The target is a pentapeptide repeat-containing protein from Nostocales.

Target sequence: MDRKELERRIYAGERDFAGVDWSDASLHTLDLTGIILVGANLAGANLMDVMFDDANLEGACFESADLNGARFQDANLRRANFDNSILVSVYFNRCNLDNASLKGADLRKASFQEATLRRANLEDILSSDLSFTDTDFTGAKISISDVVDHRAVRVTLPNGEIYTLPKLEGENL

Starting binder: MSKIKKETLEEIKKLIKKYKGIDEEEPIFKIVRLKNGNLLRIIVNMNPARPLEVEVRYYEDDKHVEIEVDEKGEIIKI

This is the structural model for those sequences.
């Protein structure tokens, strides 16, 4: 993948890259807002600080990718594969992760505000400093300790129950 | 990583001051291409109920360094 040529295509308004093989590519810091990467292969890619806001990433493979600091606001991540990826400080705000797999991912400091992860696989994650607000885990595979030991406001648990950890004194939402 | 030149450091300092000076309640996230062609990522946490934090990451191709910034926006360490 030629990064400078990709930047020119994106700058010119091209957004449809469904099914591309960008495995192991250097894509860090790119503004990929609104990109279509349905079914794309991004395994092992360097995606640090990438902006994926409003992207369609359904079925995309991010296995073992480095996504530290990436943003996925309002993205479609249905059935995406994040297995064993680095997702430290990632913003999944308002994204759809239904049926996605994040098995073995490093999710430290990640935010899932208003995200859905219905039937998602979150087994074996690293989970310190997680934050959940209005997050839906219905049917997900996630250890209860990965949810209740962190900041949780109006979280739908795998069994469908709504859970909120008491707000710490002095904190603002 | 190449040593960051004086002119680039001055450009970075100006950008830190620019974004830290914006009075917004939400964090600021910016990717900026510097004059030398390298990329700078700046995050400013503007929440009044929490300490102000500026996080600065400088990229040279696939390599990166964190630039430490104090609460006043001054570079402490590179």
């Amino acid at each position: 993948m030629d990064r400078k040529e990709l930047e020119r295509r994106i700058y010119a308004g091209e957004r449809d890259f469904a099914g591309v093989d960008w495995s192991d590519a250097s894509l860090h810091t790119l503004d990929l807002t609104g990109i279509i990467l349905v079914g794309a292969n991004l395994a092992g890619a360097n995606l640090m600080d990438v902006m994926f806001d409003d992207a369609n990433l359904e079925g995309a493979c991010f296995e073992s990718a480095d996504l530290n600091g990436a943003r996925f606001q309002d993205a479609n991540l249905r059935r995406a594969n994040f297995d064993n990826s680095i997702l430290v400080s990632v913003y999944f705000n308002r994204c759809n992760l239904d049926n996605a797999s994040l098995k073995g991912a490093d999710l430290r400091k990640a935010s899932f505000q208003e995200a859905t992860l219905r039937r998602a696989n979150l087994e074996d994650i690293l989970s310190s400093d997680l934050s959940f607000t209005d997050t839906d885990f219905t049917g997900a595979k996630i250890s209860i300790s990965d949810v209740v030991d962190h900041r949780a406001v109006r979280v739908t648990l795998p069994n469908g129950e709504i859970y909120t950890l008491p707000k710490l004194e002095g904190e603002n939402l | 990583m190449s040593k960051i030149k004086k002119e680039t450091l001055e450009e970075i300092k100006k950008l830190i001051k620019k974004y830290k000076g914006i009075d917004e309640e939400e964090p600021i996230f910016k990717i900026v291409r510097l004059k030398n062609g390298n990329l700078l990522r700046i995050i400013v946490n503007m929440n009044p109920a929490r300490p102000l934090e500026v996080e600065v990451r400088y990229y040279e191709d696939d390599k990166h360094v964190e630039i430490e910034v104090d609460e006043k926006g001054e570079i402490i360490k590179i």

All structures and outcomes here were computed rather than measured, with the effect of each mutation inferred from a prediction of the complex.

The first round gave the binder histidine in place of Tyr59 and isoleucine in place of Asp61. Predicted binding was sharply reduced from that of the starting design, which remained the reference. Tyr59, on the binder's third strand, had lain against the target's His28 and Thr29 and hydrogen-bonded to its Asp49. In the following loop, Asp61 had made a backbone hydrogen bond to His28. The variant could not be placed reliably on the target. Histidine is shorter than tyrosine and may not have reached Asp49, though either mutation could have been responsible.

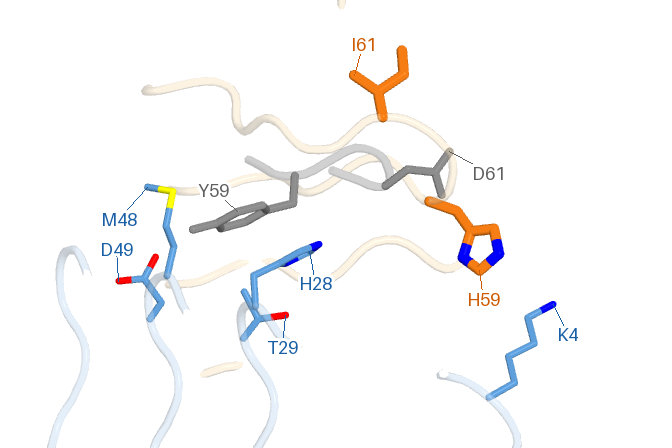
Histidine and isoleucine in place of binder Tyr59 and Asp61, overlaid on the earlier pose near target His28, Thr29 and Asp49, with old side chains gray, new ones orange and target residues blue. Dashes in these pictures mark polar contacts in a single prediction; the text follows the consensus of the predictions, so the two can differ.

Next came glutamate in place of Arg50 and glycine in place of Asp61, both in binder loops. The pair was computed to be unfavorable, and the model settled on no clear pose. Arg50 had no stable partner in the reference, so the contacts said little about its charge reversal. Glycine can still make a backbone hydrogen bond, which left the cause of the decline open.

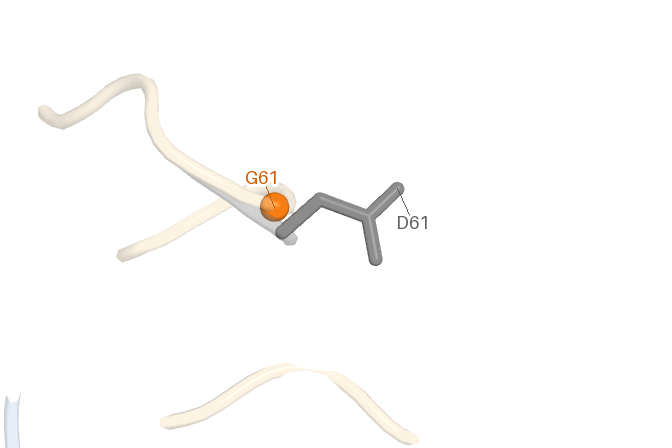
Glycine in place of binder Asp61, with no target residue near enough to be drawn.

Round three combined histidine in place of Phe29, leucine in place of Ile31 and valine in place of Asp61. Predicted binding fell steeply. On the binder's first strand, Phe29 had rested on the target's Arg71, and Ile31 on its Thr29. An aromatic face suits arginine's flat guanidinium group, and the smaller, more polar histidine may have been a poor substitute. With no dependable pose, that remained a guess.

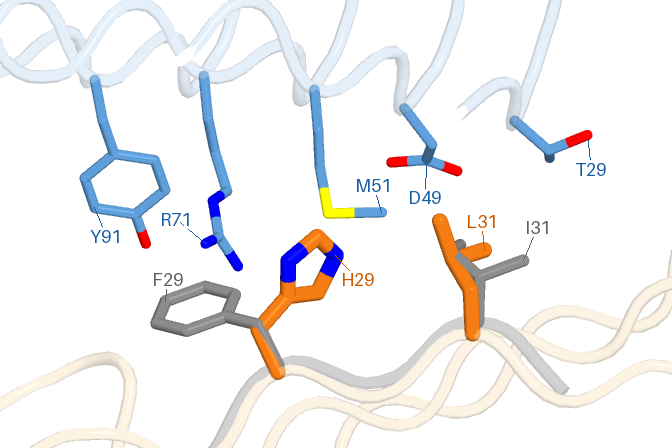
Histidine and leucine in place of binder Phe29 and Ile31, overlaid on the earlier pose near target Thr29, Arg71 and Tyr91.

Alanine in place of Leu39, lysine in place of Arg41 and leucine in place of Arg57 were together computed to be strongly unfavorable. The binder's two arginines, on its second and third strands, had both formed salt bridges with the target's Asp49. Arg57 had also touched Met48 and hydrogen-bonded to Asn68, while Leu39 had leaned on Thr29. The variant's position was uncertain, but leucine cannot form a salt bridge, lysine offers fewer hydrogen bonds than arginine, and alanine covers little surface.

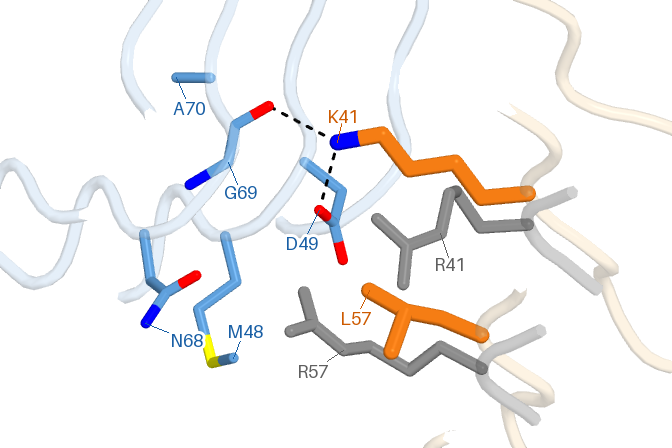
Lysine and leucine in place of binder Arg41 and Arg57, beside target Met48, Asp49 and Asn68.

In round five the binder received glutamate in place of Ile31, alanine in place of Arg57 and asparagine in place of His64. Predicted binding was greatly reduced, and no trustworthy pose emerged. Arg57 and His64, the latter on the fourth strand, had both sat against the target's Met48. Shortening them plausibly uncovered that methionine, while exchanging a positive charge for a negative one on this face would not suit the target's Asp49.

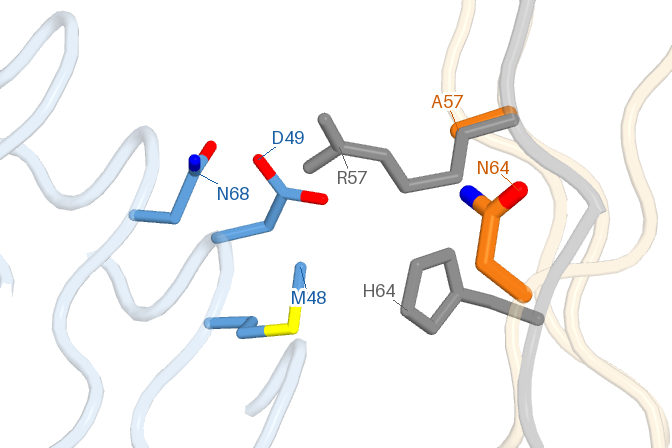
Alanine and asparagine in place of binder Arg57 and His64, overlaid on the earlier pose near target Met48, Asp49 and Asn68.

Leucine in place of Phe29, asparagine in place of Arg41 and tyrosine in place of Arg50 followed, and reduced predicted binding. The binder lost both the ring that had met the target's Arg71 and one of the charges paired with Asp49. Either loss could have mattered, but the modelled complex was too uncertain to show what the replacements did.

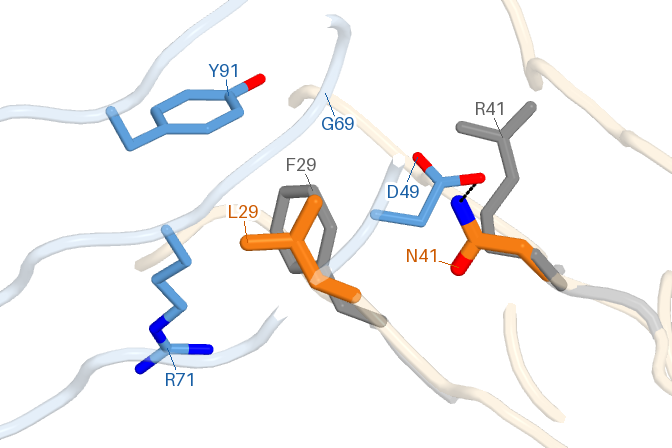
Leucine and asparagine in place of binder Phe29 and Arg41, beside target Asp49, Arg71 and Tyr91.

Round seven introduced leucine in place of Ile31, isoleucine in place of Asp61 and leucine in place of Asp62. The set was computed to be highly unfavorable, again without a clear placement. The binder's two aspartates had hydrogen-bonded to the target's His28 and Ser26, respectively. Two greasy side chains may have been ill suited to that polar patch, and a beta-branched residue at 61 could also have strained the loop.

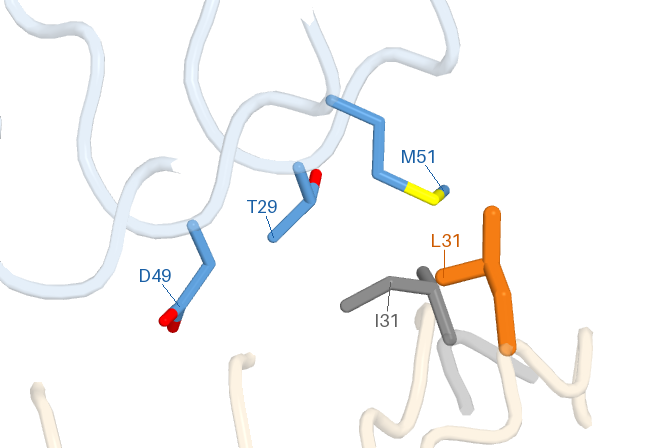
Leucine in place of binder Ile31, overlaid on the earlier pose near target Thr29, Asp49 and Met51.

With leucine in place of Phe29 and tyrosine in place of Arg57, predicted binding dropped a long way. No reliable pose was found. Tyrosine might cover the target's Met48, but it lacks the charge that the binder's arginine had offered Asp49. The simultaneous loss of the ring at 29 kept the two effects from being separated.

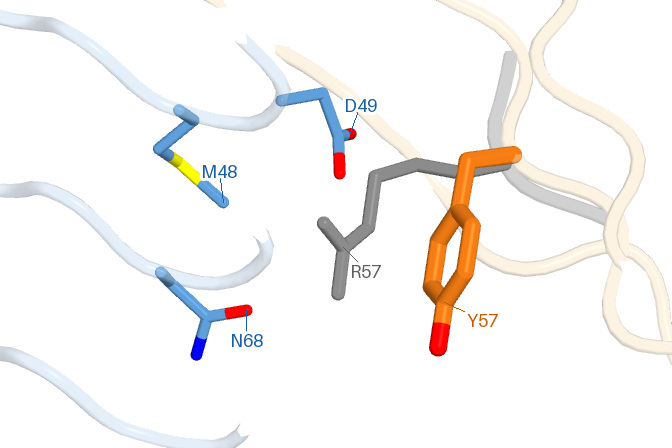
Tyrosine in place of binder Arg57, overlaid on the earlier pose near target Met48, Asp49 and Asn68.

Round nine used asparagine in place of Phe29, glutamate in place of Arg41 and tyrosine in place of Arg57. Predicted binding was much reduced, and the binder's position was unresolved. Both of its salt-bridge partners for the target's Asp49 were gone, and one had become an acid that would be expected to repel that residue.

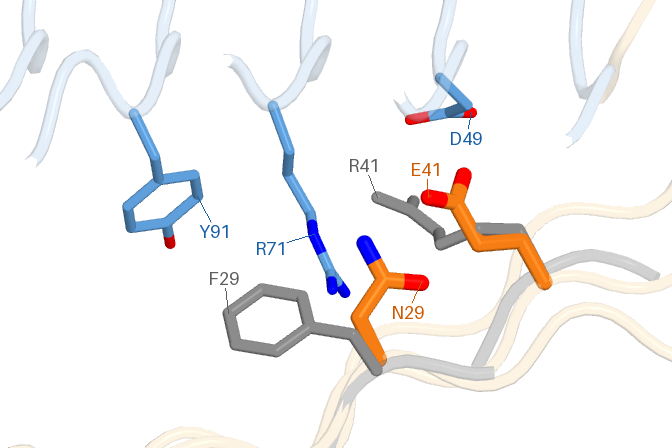
Asparagine and glutamate in place of binder Phe29 and Arg41, overlaid on the earlier pose near target Asp49, Arg71 and Tyr91.

Glutamine in place of Phe29, valine in place of Ala49 and alanine in place of Tyr59 were computed to be very unfavorable. The binder's Ala49, in a loop, had made no lasting contact. The other mutations removed the rings that had covered the target's Arg71, His28 and Thr29, along with a hydrogen bond to Asp49. Lost packing was a likely cause, though there was no firm pose to confirm it. After ten rounds, the starting design was still the reference.

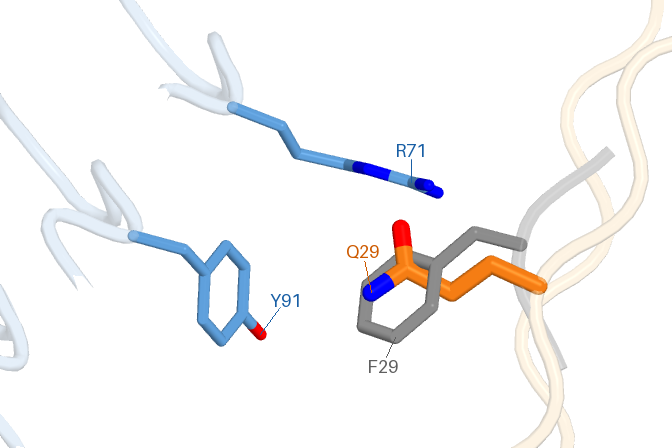
Glutamine in place of binder Phe29, overlaid on the earlier pose near target Arg71 and Tyr91.

Round eleven paired alanine in place of Pro48 with tryptophan in place of Tyr59. Predicted binding was improved, and this design became the reference. The binder's Trp59 kept the tyrosine's contacts with the target's His28 and Thr29 and the hydrogen bond to Asp49, and added packing against Met48 and Asp49. An indole offers a broader surface while still donating a hydrogen bond, which may explain the fit.

In the binder's loop, Pro48 had no regular partner, whereas Ala48 made a backbone hydrogen bond to the target's Arg151, perhaps because the loop was freer to adjust. The binder's Ile31 also gained contact with Asp49. Either mutation, or both, could have supplied the gain.

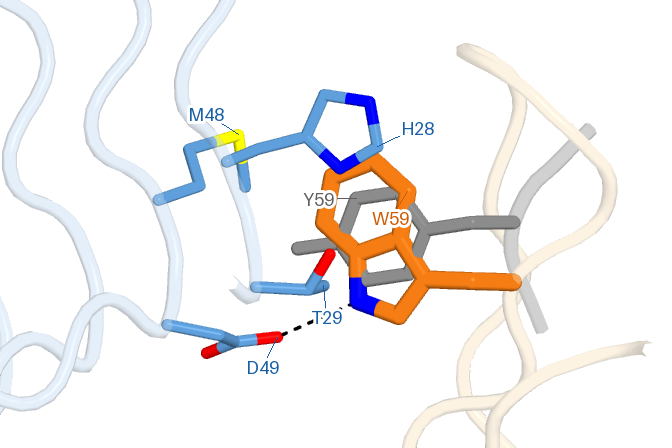
Tryptophan in place of binder Tyr59, beside target His28, Thr29, Met48 and Asp49.

Aspartate in place of Glu26 and glutamate in place of Arg50 reduced predicted binding relative to the new reference. In that design, these two binder loop residues had formed salt bridges, Glu26 with the target's Arg94 and Arg50 with its Asp129. Neither replacement held a steady contact. Aspartate may have been too short to reach, and glutamate carried the wrong charge for Asp129.

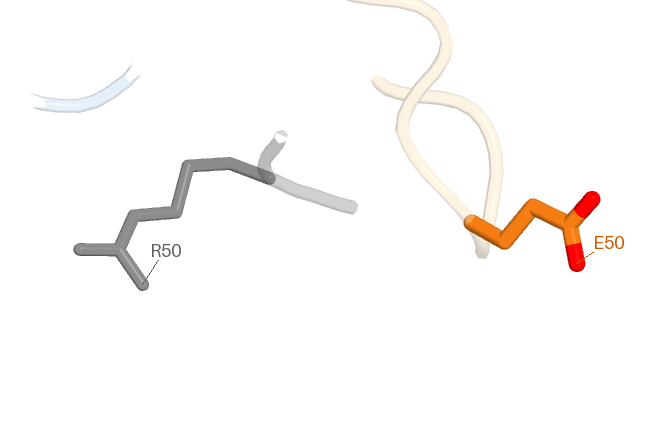
Glutamate in place of binder Arg50, with the old binder overlaid on the new pose and no target residue near enough to be drawn.

Round thirteen brought lysine in place of Arg41, asparagine in place of Arg50 and tyrosine in place of Trp59. Predicted binding was greatly reduced, and the binder shifted on the target. Its Lys41 still touched the target's Asp49 but formed no salt bridge, Asn50 let go of Asp129, and Tyr59 kept its hydrogen bond while losing the extra packing on Met48 and Asp49. The binder's Ile31 and Arg57 also stopped packing against Asp49, and its Pro27 left Tyr91. Even chemically similar replacements appeared to loosen the cluster around Asp49, although the loss at 50 may have contributed too.

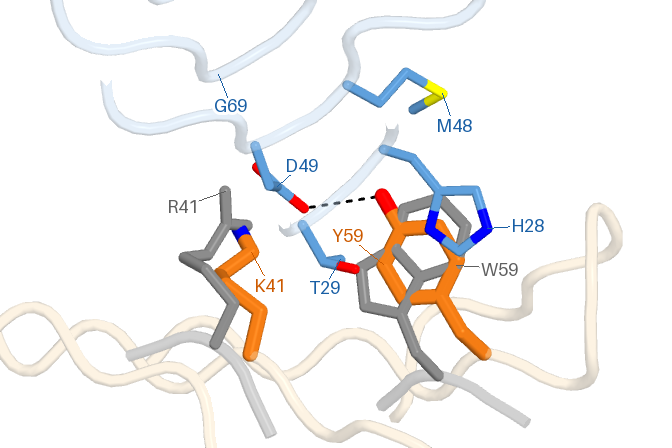
Tyrosine and lysine in place of binder Trp59 and Arg41, beside target His28, Thr29, Met48 and Asp49.

Lysine in place of Glu26, glutamate in place of Lys30 and isoleucine in place of Val44 were computed to be favorable, and joined Ala48 and Trp59 in the reference. The contacts did not readily explain this. None of the three new binder residues, one in a loop and two on strands, touched the target consistently, and the salt bridge to Arg94 was lost. That bridge was apparently dispensable, which made Arg50 the likelier culprit in round twelve. Elsewhere, the binder's Ile43 met the target's Tyr91 as Pro27 left it, and its Asn47 hydrogen-bonded to the backbone of Lys109, suggesting an indirect effect.

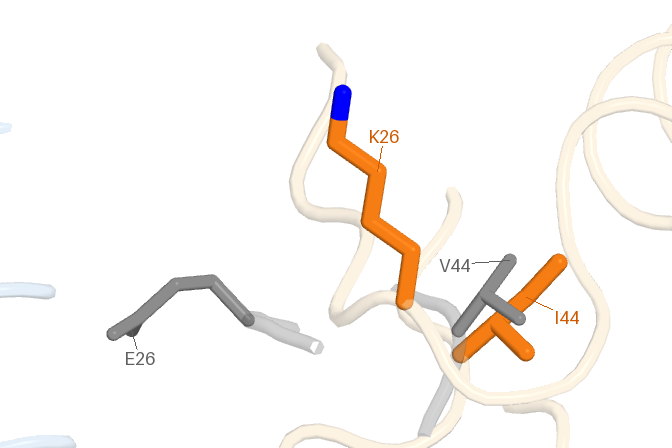
Lysine and isoleucine in place of binder Glu26 and Val44, with the old binder overlaid on the new pose and no target residue near enough to be drawn.

Round fifteen tried glutamate in place of Lys3, alanine in place of Ile43 and glycine in place of Asp61. Predicted binding improved, and all three were kept. Binder position 3 had no steady contact before or after. On the second strand, Ala43 only grazed the target's Tyr91, where isoleucine had packed. The binder's Glu55 now hydrogen-bonded to Tyr91 and Ser89, and its Arg41 to the backbone of Gly69, so the smaller residue may have made room for them.

The binder's Asp61 had been scarcely touching the target's His28, and Gly61 restored the backbone hydrogen bond, possibly through its flexibility. The same glycine had accompanied a decline in round two, but in a different background and alongside glutamate at 50.

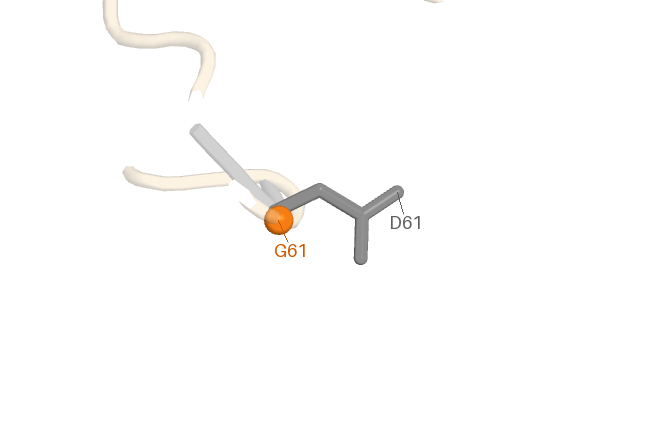
Glycine in place of binder Asp61, with no target residue near enough to be drawn.

That design was the best overall, with a confidently modelled interface and predicted binding far above the start. It carried Glu3, Lys26, Glu30, Ala43, Ile44, Ala48, Trp59 and Gly61.

Final binder: MSEIKKETLEEIKKLIKKYKGIDEEKPIFEIVRLKNGNLLRIAINMNAARPLEVEVRYWEGDKHVEIEVDEKGEIIKI

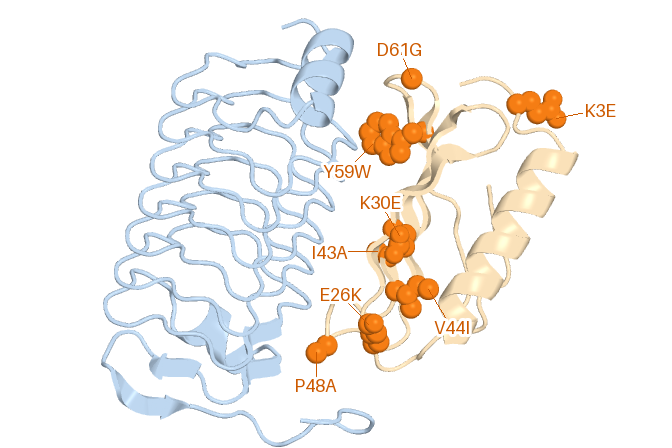
The whole final complex, with the target pale blue, the binder pale orange and side chains that differ from the start as orange spheres.

The predictions favor a binder whose strands surround the target's Asp49, with arginines at binder positions 41 and 57 for salt bridges and tryptophan at 59 to donate a hydrogen bond and cover the target's His28, Thr29 and Met48. Around that center, they favor an aromatic ring at 29 against the target's Met51, Arg71 and Tyr91, aliphatic side chains at 31 and 39 against Thr29, and histidine at 64 against Met48.

Toward the edges, the preferred binder has Arg50 paired with the target's Asp129, Glu53 with Lys109, and Glu55 with Ser89 and Tyr91. Small residues at 48 and 49 fit against the target's Arg151, while the binder's Gly61 and Asp62 supply hydrogen bonds around His28 and Ser26.

The predictions argue against replacing the binder's Arg41, Arg50 or Arg57, removing the ring at 29, shrinking residue 59, or putting branched hydrophobic residues at 61 and 62. Because every round changed several residues at once, these preferences are inferences from combinations.